The starting design is a 118-residue nanobody (VHH) that sits across a helix and a neighbouring patch of strands on its target, a DUF3006 domain-containing protein from Eubacteriales. Nothing here has been assayed: the structures and all effects on binding are a model's predictions.

Target sequence: MKKVIIDRFEGDFAVCEDEDRKIINIEKSRLPKDAKEGTVLIIMGDKEDDIKVDYAETEARKSRIKRMMDSLFN

Starting nanobody: EVQLVESGGGLVQPGGSLTLSCAASGSTFSFIFMAWYRQAPGKKRELVAGILSDGYTRYADSVKGRFTISRDNAKNSVYLQMNSLRAEDTAVYYCAVSENGDLRILHWGQGTLVTVSS

A model of the two together, with the target as the first chain:
Amino acid sequence: MKKVIIDRFEGDFAVCEDEDRKIINIEKSRLPKDAKEGTVLIIMGDKEDDIKVDYAETEARKSRIKRMMDSLFN
Amino acid sequence: EVQLVESGGGLVQPGGSLTLSCAASGSTFSFIFMAWYRQAPGKKRELVAGILSDGYTRYADSVKGRFTISRDNAKNSVYLQMNSLRAEDTAVYYCAVSENGDLRILHWGQGTLVTVSS
């Protein structure tokens, strides 16, 4: 089980960052339909249905970063 | 390694407009936070506008409604549209980026001068 964050999309691939800040390219066809930039993915294997969205971590990360940014301005 | 190049500064009359651009190179990934800071002569460097990788933006009160920050994640670039410019907007404008989730600024550009004068 491995977690990655979608950094951006290039062509048919999502360019993802793993926990060691290394590039992992994942074909768009393997991704859940709701995956987008900033989505945290859980990779369980090499098969098409082995990639899931970590919804809790995706939202927690978004909320934490938003709060930190808000504090820079007030 | 990471290099930030600002452009778009210059001399403009009060009420005028300018667009600042900053292109980043040398990064494997998009920056979580990109921002514009400015420093007027004799003043401390101040945060003007910031933008997160998902498009969330914030502005200093002094520029709200006049400035718009935007970014292009594929190009690792950030922009500042400045409208209704005033003399007090005169400053060197710096592009700044954070690679970390703690939003600490890790890289600064060299700066581009904006002068608002008749």
């Amino acid at each position: 089980m491995k977690k990655v964050i979608i950094d951006r999309f290039e062509g048919d691939f999502a360019v993802c960052e793993d926990e060691d800040r290394k590039i992992i390219n994942i074909e768009k066809s393997r991704l859940p339909k709701d995956a987008k930039e900033g989505t945290v993915l859980i990779i369980m294997g090499d098969k098409e249905d082995d990639i899931k969205v970590d919804y809790a971590e995706t939202e927690a990360r978004k909320s934490r970063i938003k709060r930190m940014m808000d504090s820079l301005f007030n | 390694e990471v290099q930030l190049v600002e452009s778009g500064g210059g001399l403009v009359q009060p009420g005028g407009s300018l667009t600042l651009s900053c292109a980043a190179s040398g990064s494997t990934f998009s920056f979580i936070f990109m921002a514009w800071y400015r420093q007027a002569p004799g003043k401390k460097r101040e945060l003007v506008a910031g933008i997160l990788s998902d498009g969330y933006t914030r502005y200093a009160d002094s520029v709200k409604g006049r400035f718009t920050i935007s970014r292009d994640n594929a190009k690792n670039s950030v922009y500042l549209q400045m409208n209704s410019l005033r003399a007090e907007d005169t400053a060197v404008y710096y592009c700044a980026v954070s690679e970390n989730g703690d939003l600490r600024i890790l890289h600064w550009g060299q700066g581009t001068l904006v002068t608002v004068s008749s």

Numbering runs sequentially along each chain and follows no antibody scheme. On the strand side, the nanobody's first binding loop, CDR1, brings Thr28, Phe29 and Ser30 against target Asp7, Arg8 and nearby residues. On the helix side, binder Ile32, Phe33, Leu47, Leu52 and Leu103 cover a hydrophobic surface formed by target Ile65, Met68, Met69, Leu72 and Phe73, while Tyr56 and Arg58 of CDR2 engage target Asp70. Each variant is built on the best design so far, the baseline, and compared with it. All changes are in the binder.

The first variant combines p.Phe29Arg, p.Gly50Tyr and p.Leu52Ile. Phe29 lies against target Asp7, Glu17, Arg21, Lys22 and Ile23, Gly50 grazes Met69 and Phe73, and Leu52 rests on Ile65, Lys66 and Met69. By the model, the variant is far less likely to bind. It cannot be placed reliably on the target, so there are no new contacts to read. Losing the ring at 29 or crowding the helix at 50 could each be responsible.

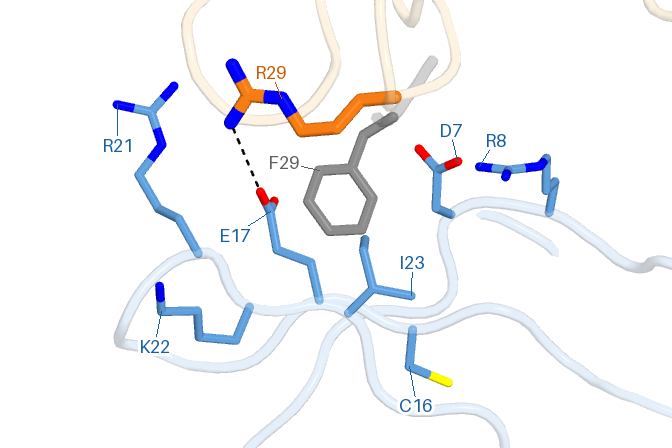
The change p.Phe29Arg near target Asp7, Glu17, Arg21 and Ile23, with the old side chain gray, the new one orange and target residues blue. Only one of the repeated predictions is pictured each time, with dashes for its possible hydrogen bonds; the description keeps to bonds found in a majority of the models.

Next come p.Thr28Asp, p.Ser30Asn and p.Arg58Leu. Thr28 makes a backbone hydrogen bond with target Arg8 and touches Ile23, and Ser30 hydrogen-bonds to target Asp7. Arg58 lies along target Met69, Asp70 and Phe73, forming a salt bridge with the aspartate. Binding becomes much less likely in the model, which finds no dependable arrangement. Polar contacts may be disturbed at both ends of the interface at once.

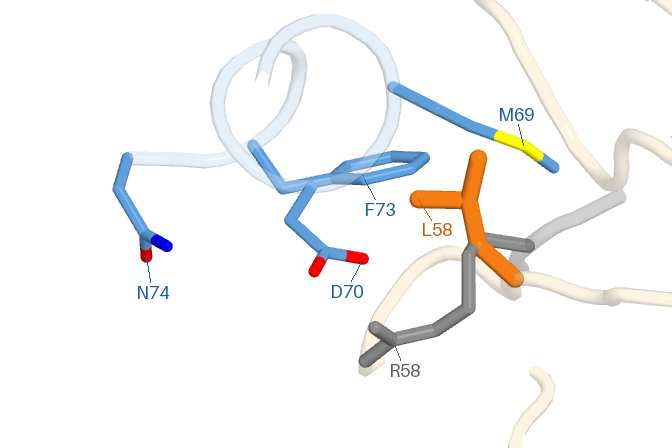
The change p.Arg58Leu beside target Met69, Asp70, Phe73 and Asn74.

Another variant carries p.Phe29Leu, p.Gly50Phe and p.Asp102Met, replacing the ring on the strands, the glycine facing the helix and an aspartate that brushes target Met68. The model rates it far less likely to bind. Leu29 keeps only target Asp7 and Glu17, while Phe50 meets Met69 and Phe73, Met102 reaches Ile5, and binder Ala60 gains Phe73. Meanwhile binder Tyr56 and Arg58 lose target Met69, and Thr28 loses Ile23. The new contacts seem to come at the expense of better ones.

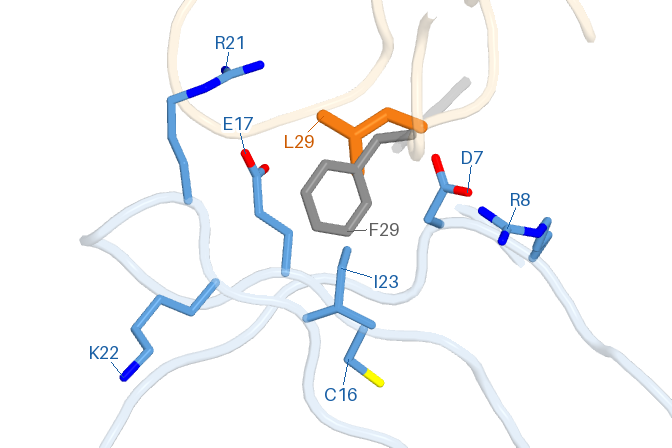
The change p.Phe29Leu among target Asp7, Glu17, Arg21, Lys22 and Ile23.

The single change p.Arg58Pro replaces the arginine paired with target Asp70. This alone makes the design much less likely to bind, by the model, and leaves its placement uncertain. Proline offers neither the charge nor the reach of arginine, and it may also distort the local backbone.

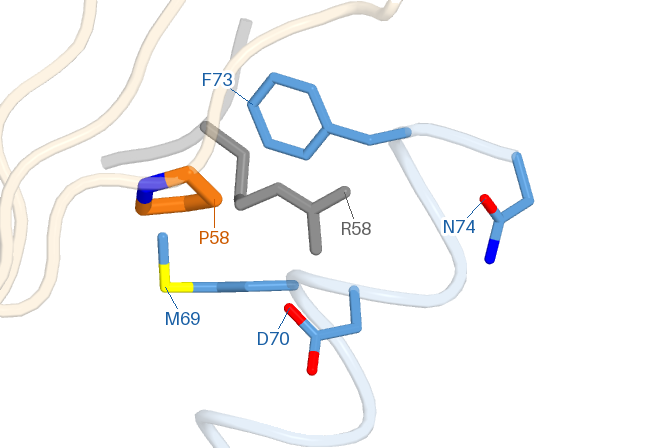
The change p.Arg58Pro beside target Met69, Asp70 and Phe73.

In p.Asp54Asn, an amide replaces a CDR2 carboxylate that has no lasting contact with the target. The model finds this variant more likely to bind, and it becomes the baseline. Asn54 only skims target Lys62, so the contacts do not explain the gain.

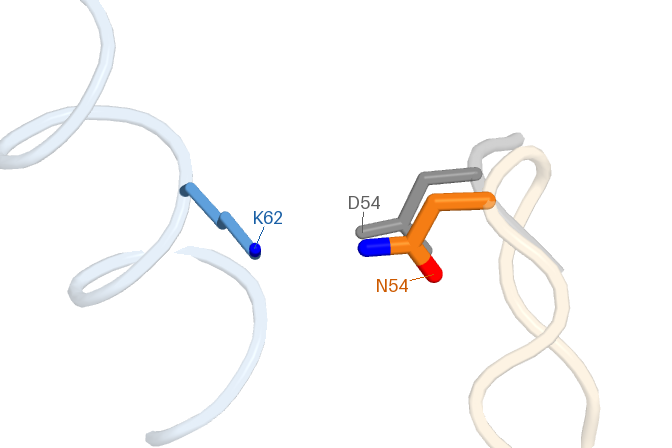
The change p.Asp54Asn near target Lys62.

The change p.Tyr56Trp enlarges a ring that rests on target Lys66, Met69 and Asp70 and hydrogen-bonds to Asp70. The variant is about as likely to bind, by the model, and is not kept. Trp56 retains only Lys66, which suggests that the hydrogen bond is dispensable when a large aromatic side chain remains.

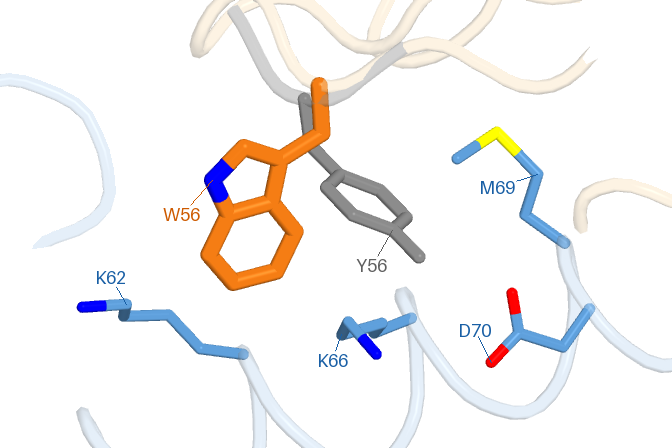
The change p.Tyr56Trp with target Lys62, Lys66, Met69 and Asp70.

In CDR1, p.Thr28Gln alters the residue that bonds to target Arg8 and leans on Ile23. The modelled likelihood of binding hardly moves, and threonine stays. Gln28 preserves both interactions, probably because a backbone hydrogen bond can survive this exchange of neutral polar side chains.

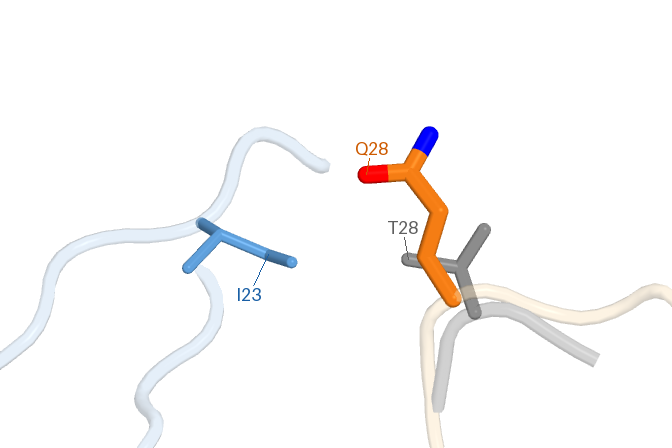
The change p.Thr28Gln next to target Ile23.

The next variant joins p.Ser30Thr, p.Asn100Thr and p.Ile105Pro. Ser30 bonds to target Asp7, while in CDR3 Asn100 grazes target Arg21 and Ile105 has no consistent partner. The model sees it as neither more nor less likely to bind, so the baseline stands. The contacts at all three positions are unchanged, with Thr30 presumably using its hydroxyl as serine does.

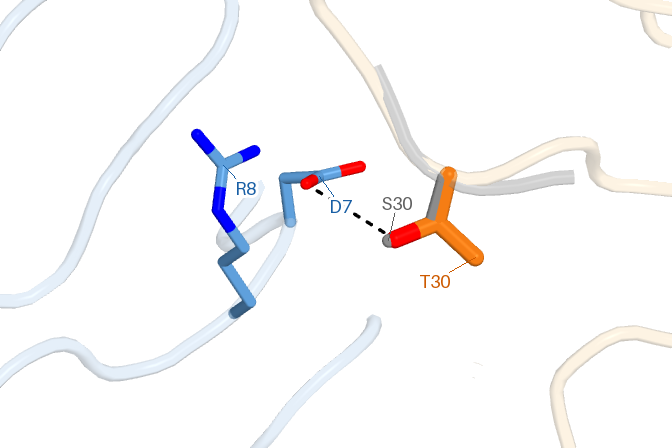
The change p.Ser30Thr with target Asp7 and Arg8.

Now p.Ser30Thr is combined with p.Phe33Pro and p.Asn54Asp. Besides the serine at target Asp7, these affect a ring lying on target Met69 and Leu72 and the asparagine near target Lys62. The result is far less likely to bind, by the model. The nanobody shifts, leaving Thr30 and Pro33 without stable contacts, and binder Thr28 and Phe29 lose part of their hold on the strands. Asp54 forms a salt bridge with target Lys66 and binder Phe31 meets target Glu37, but binder Arg104 approaches the like charge of target Arg21. Since Thr30 is tolerated in the preceding variant and Asp54 belongs to the starting design, proline at 33 is the likeliest cause of the shift, though it is not tested alone.

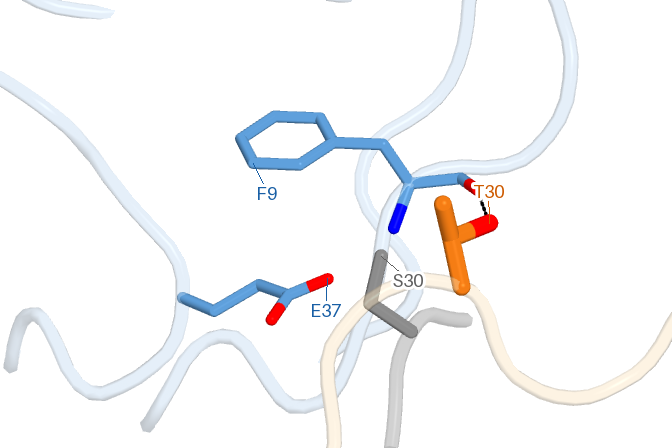
The change p.Ser30Thr with target Phe9 and Glu37, the baseline binder overlaid on the variant's pose.

Another pairing puts p.Ser30Thr with p.Gly101Pro. Ser30 bonds to target Asp7, and Gly101 makes only glancing contact with target Arg64 and Met68. By the model, this design is more likely to bind, and both changes enter the baseline. Thr30 keeps the bonds to Asp7, while Pro101 settles against target Ile65. Proline may add hydrophobic contact and stiffen CDR3, although its share cannot be separated from that of threonine.

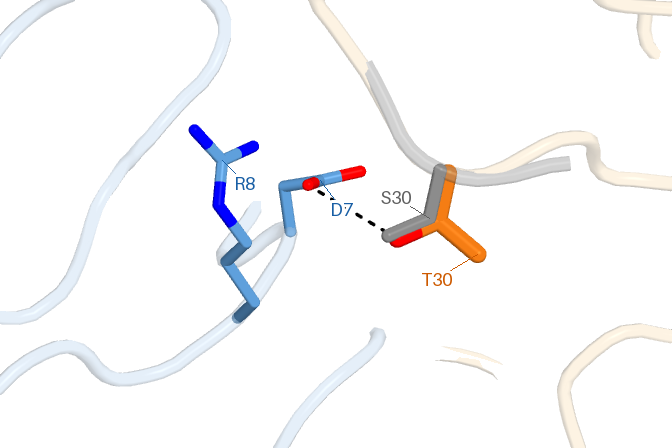
The change p.Ser30Thr beside target Asp7 and Arg8.

The changes p.Ser53Asn, p.Asn100Thr and p.Ile105Ala all fall on residues with no persistent target contact in this baseline. Together they make binding more likely in the model, and all three are carried forward. Thr100 brushes target Arg21, the other two still lack partners, and binder Arg104 now lies against target Leu72. A small rearrangement of CDR3 is a plausible reason, but no single change can be credited.

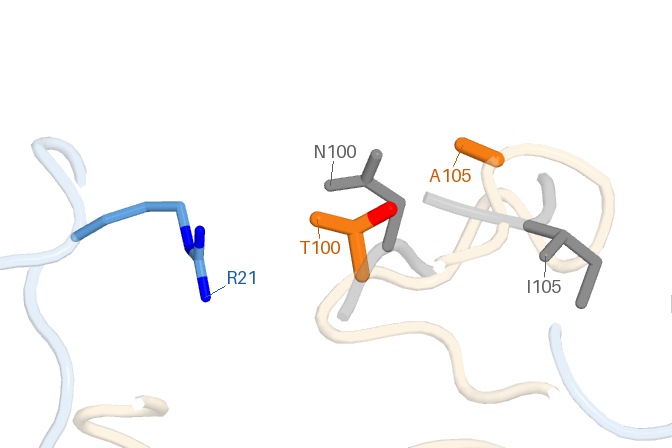
The changes p.Asn100Thr and p.Ile105Ala with target Arg21.

Next, p.Gly50Ala adds a methyl group facing target Met69 and Phe73, and p.Glu99Arg reverses the charge of a residue that has a backbone hydrogen bond with target Arg21. The model judges the pair much less likely to bind. Ala50 fits against Met69 and Phe73, but binder Arg104 loses Leu72. Arg99 gains a salt bridge with target Glu17 while sitting close to Arg21. Repulsion between the arginines may outweigh the new bridge, and crowding at 50 may contribute.

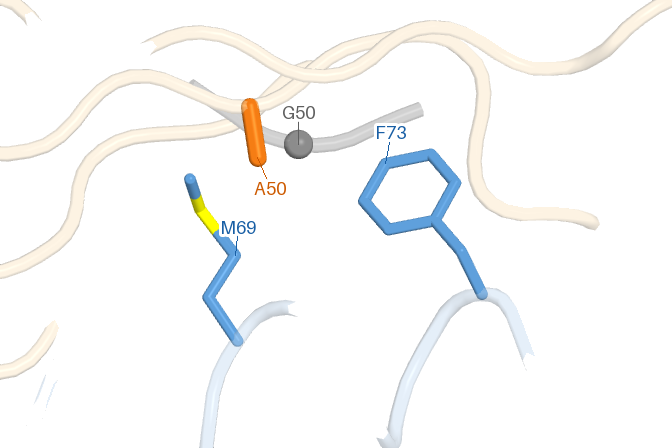
The change p.Gly50Ala facing target Met69 and Phe73.

Two reversions, p.Thr30Ser and p.Asn54Asp, accompany p.Leu103Ile. Thr30 bonds to target Asp7, Asn54 skims Lys62, and Leu103 rests on Met68 and Met69. This variant is less likely to bind, by the model. Ser30 keeps its hydrogen bonds, Asp54 has no regular partner, and Ile103 adds target Leu72 as binder Arg104 loses it. The decline agrees with the earlier preference for asparagine at 54, though the other changes may share in it.

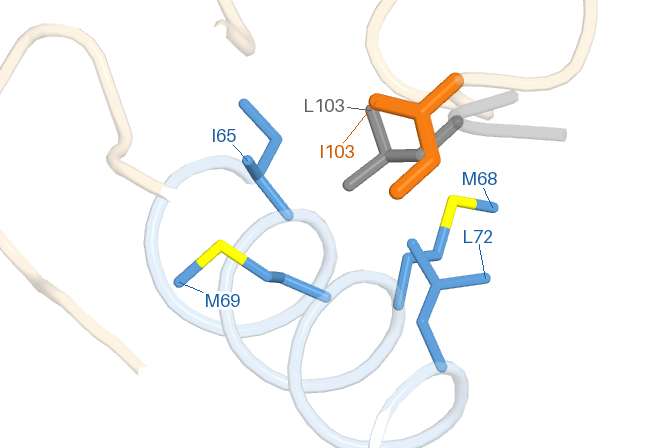
The change p.Leu103Ile among target Ile65, Met68, Met69 and Leu72.

The set p.Gly50Leu, p.Tyr56Phe and p.Glu99Ala alters the glycine near target Met69 and Phe73, the tyrosine bonded to Asp70 and the glutamate bonded to Arg21. Its modelled chance of binding drops steeply, and no trustworthy complex emerges. Because p.Tyr56Trp gives up the same hydroxyl at little cost, bulk at 50 or the missing acid at 99 is the more plausible cause.

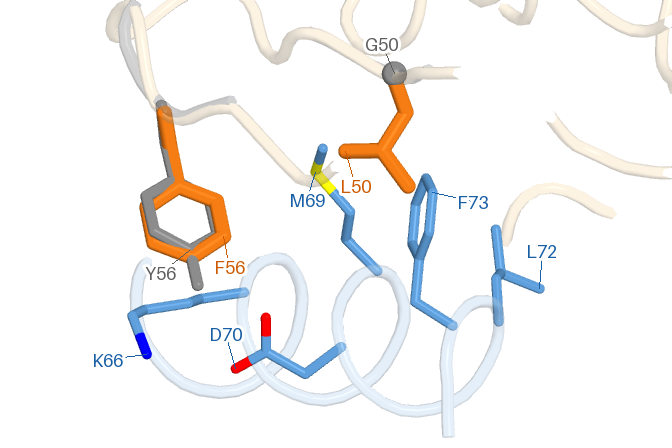
The changes p.Tyr56Phe and p.Gly50Leu, overlaid on the baseline's pose, with target Lys66, Met69, Asp70 and Phe73.

In CDR2, p.Arg58Lys and p.Tyr59Arg replace the salt-bridge partner of target Asp70 and a neighbour that grazes target Phe73. The model finds binding about equally likely, and neither change is adopted. Lys58 loses Met69 but keeps Phe73 and the salt bridge, and Arg59 remains peripheral. A long, positively charged side chain appears to be what position 58 needs.

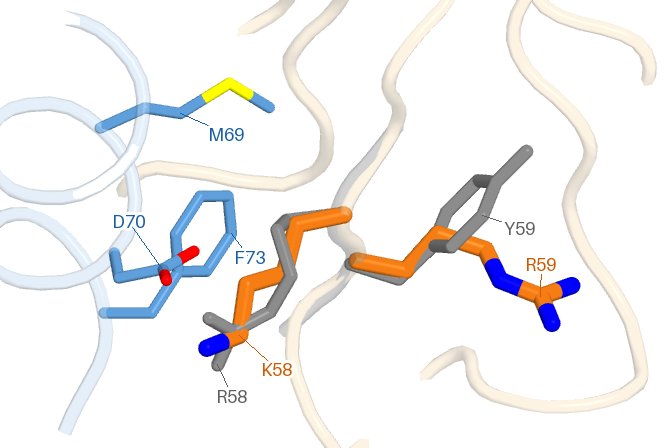
The changes p.Arg58Lys and p.Tyr59Arg beside target Met69, Asp70 and Phe73.

The same p.Arg58Lys, opposite target Asp70, is then paired with p.Asn54Trp, at the asparagine near target Lys62. By the model, the variant is far less likely to bind. Lys58 again keeps the salt bridge, Trp54 lies on target Lys62 and Ile65, and binder Thr30 gains contact with Asp7 and Arg8. These contacts do not account for the loss. The earlier tolerance of lysine points toward tryptophan, and a larger contact surface evidently need not mean a better design.

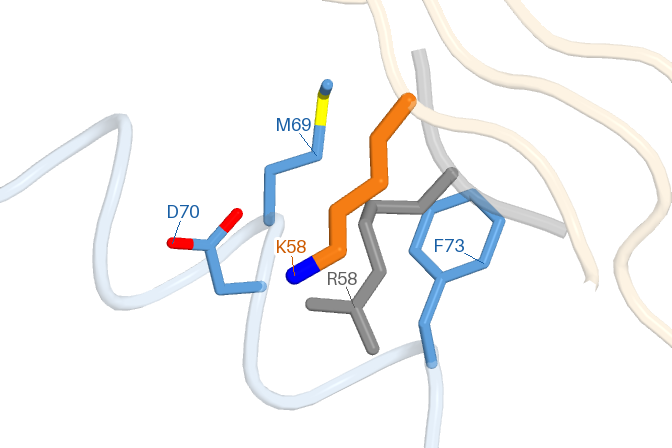
The change p.Arg58Lys with target Met69, Asp70 and Phe73.

A further variant carries p.Gly50Leu, p.Ile51Leu and p.Tyr56Arg. Gly50 and Ile51 both lightly touch target Met69, and Tyr56 spans Lys66, Met69 and Asp70. Binding is much less likely according to the model, which cannot settle on a placement. As with every variant that replaces Gly50, crowding is a reasonable suspicion, although here the aromatic ring at 56 is also lost.

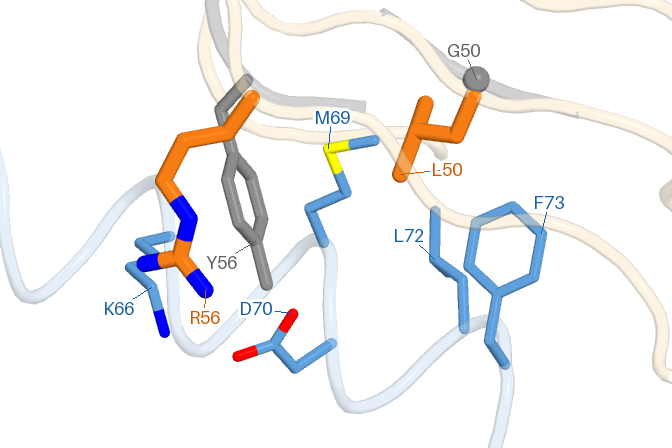
The changes p.Tyr56Arg and p.Gly50Leu, overlaid on the baseline's pose, with target Lys66, Met69, Asp70 and Phe73.

The best design overall carries p.Ser30Thr, p.Ser53Asn, p.Asp54Asn, p.Asn100Thr, p.Gly101Pro and p.Ile105Ala. By the model, it is far more likely to bind than the starting design, and its interface is predicted with confidence.

Final nanobody: EVQLVESGGGLVQPGGSLTLSCAASGSTFTFIFMAWYRQAPGKKRELVAGILNNGYTRYADSVKGRFTISRDNAKNSVYLQMNSLRAEDTAVYYCAVSETPDLRALHWGQGTLVTVSS

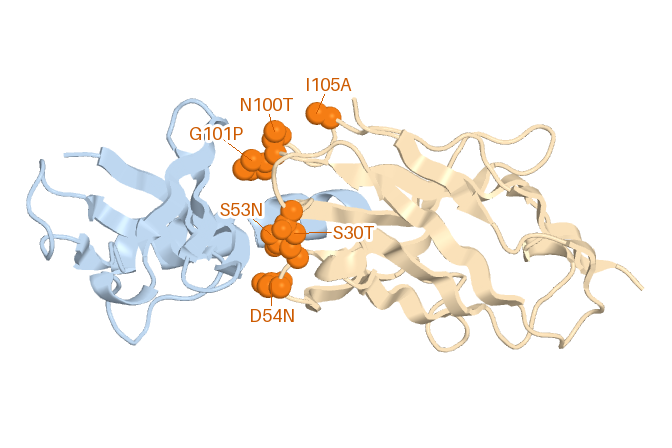
The whole final complex, with the target pale blue, the binder pale orange and side chains that differ from the start as orange spheres.

Against this target, the predictions favor a binder that holds both the strands and the helix. On the strands, they favor keeping the broad ring of Phe29, a small hydroxyl side chain at 30 for target Asp7, threonine or glutamine at 28 by target Arg8, and Glu99 beside target Arg21. On the helix, they favor retaining the hydrophobic cover of binder Ile32, Phe33, Leu47, Leu52 and Leu103, an aromatic residue at 56, and arginine or lysine at 58 to pair with target Asp70. The predicted gains lie mostly around this core, in asparagine at 54 and in combinations that bring Thr100, Pro101 and Ala105 into CDR3.

The predictions argue directly against proline at 58 and prefer asparagine to aspartate at 54. With less certainty, because these changes come in combinations, they also argue against replacing Phe29 or Glu99, putting proline at 33 or tryptophan at 54, and adding a side chain at Gly50, where the binder faces target Met69 and Phe73.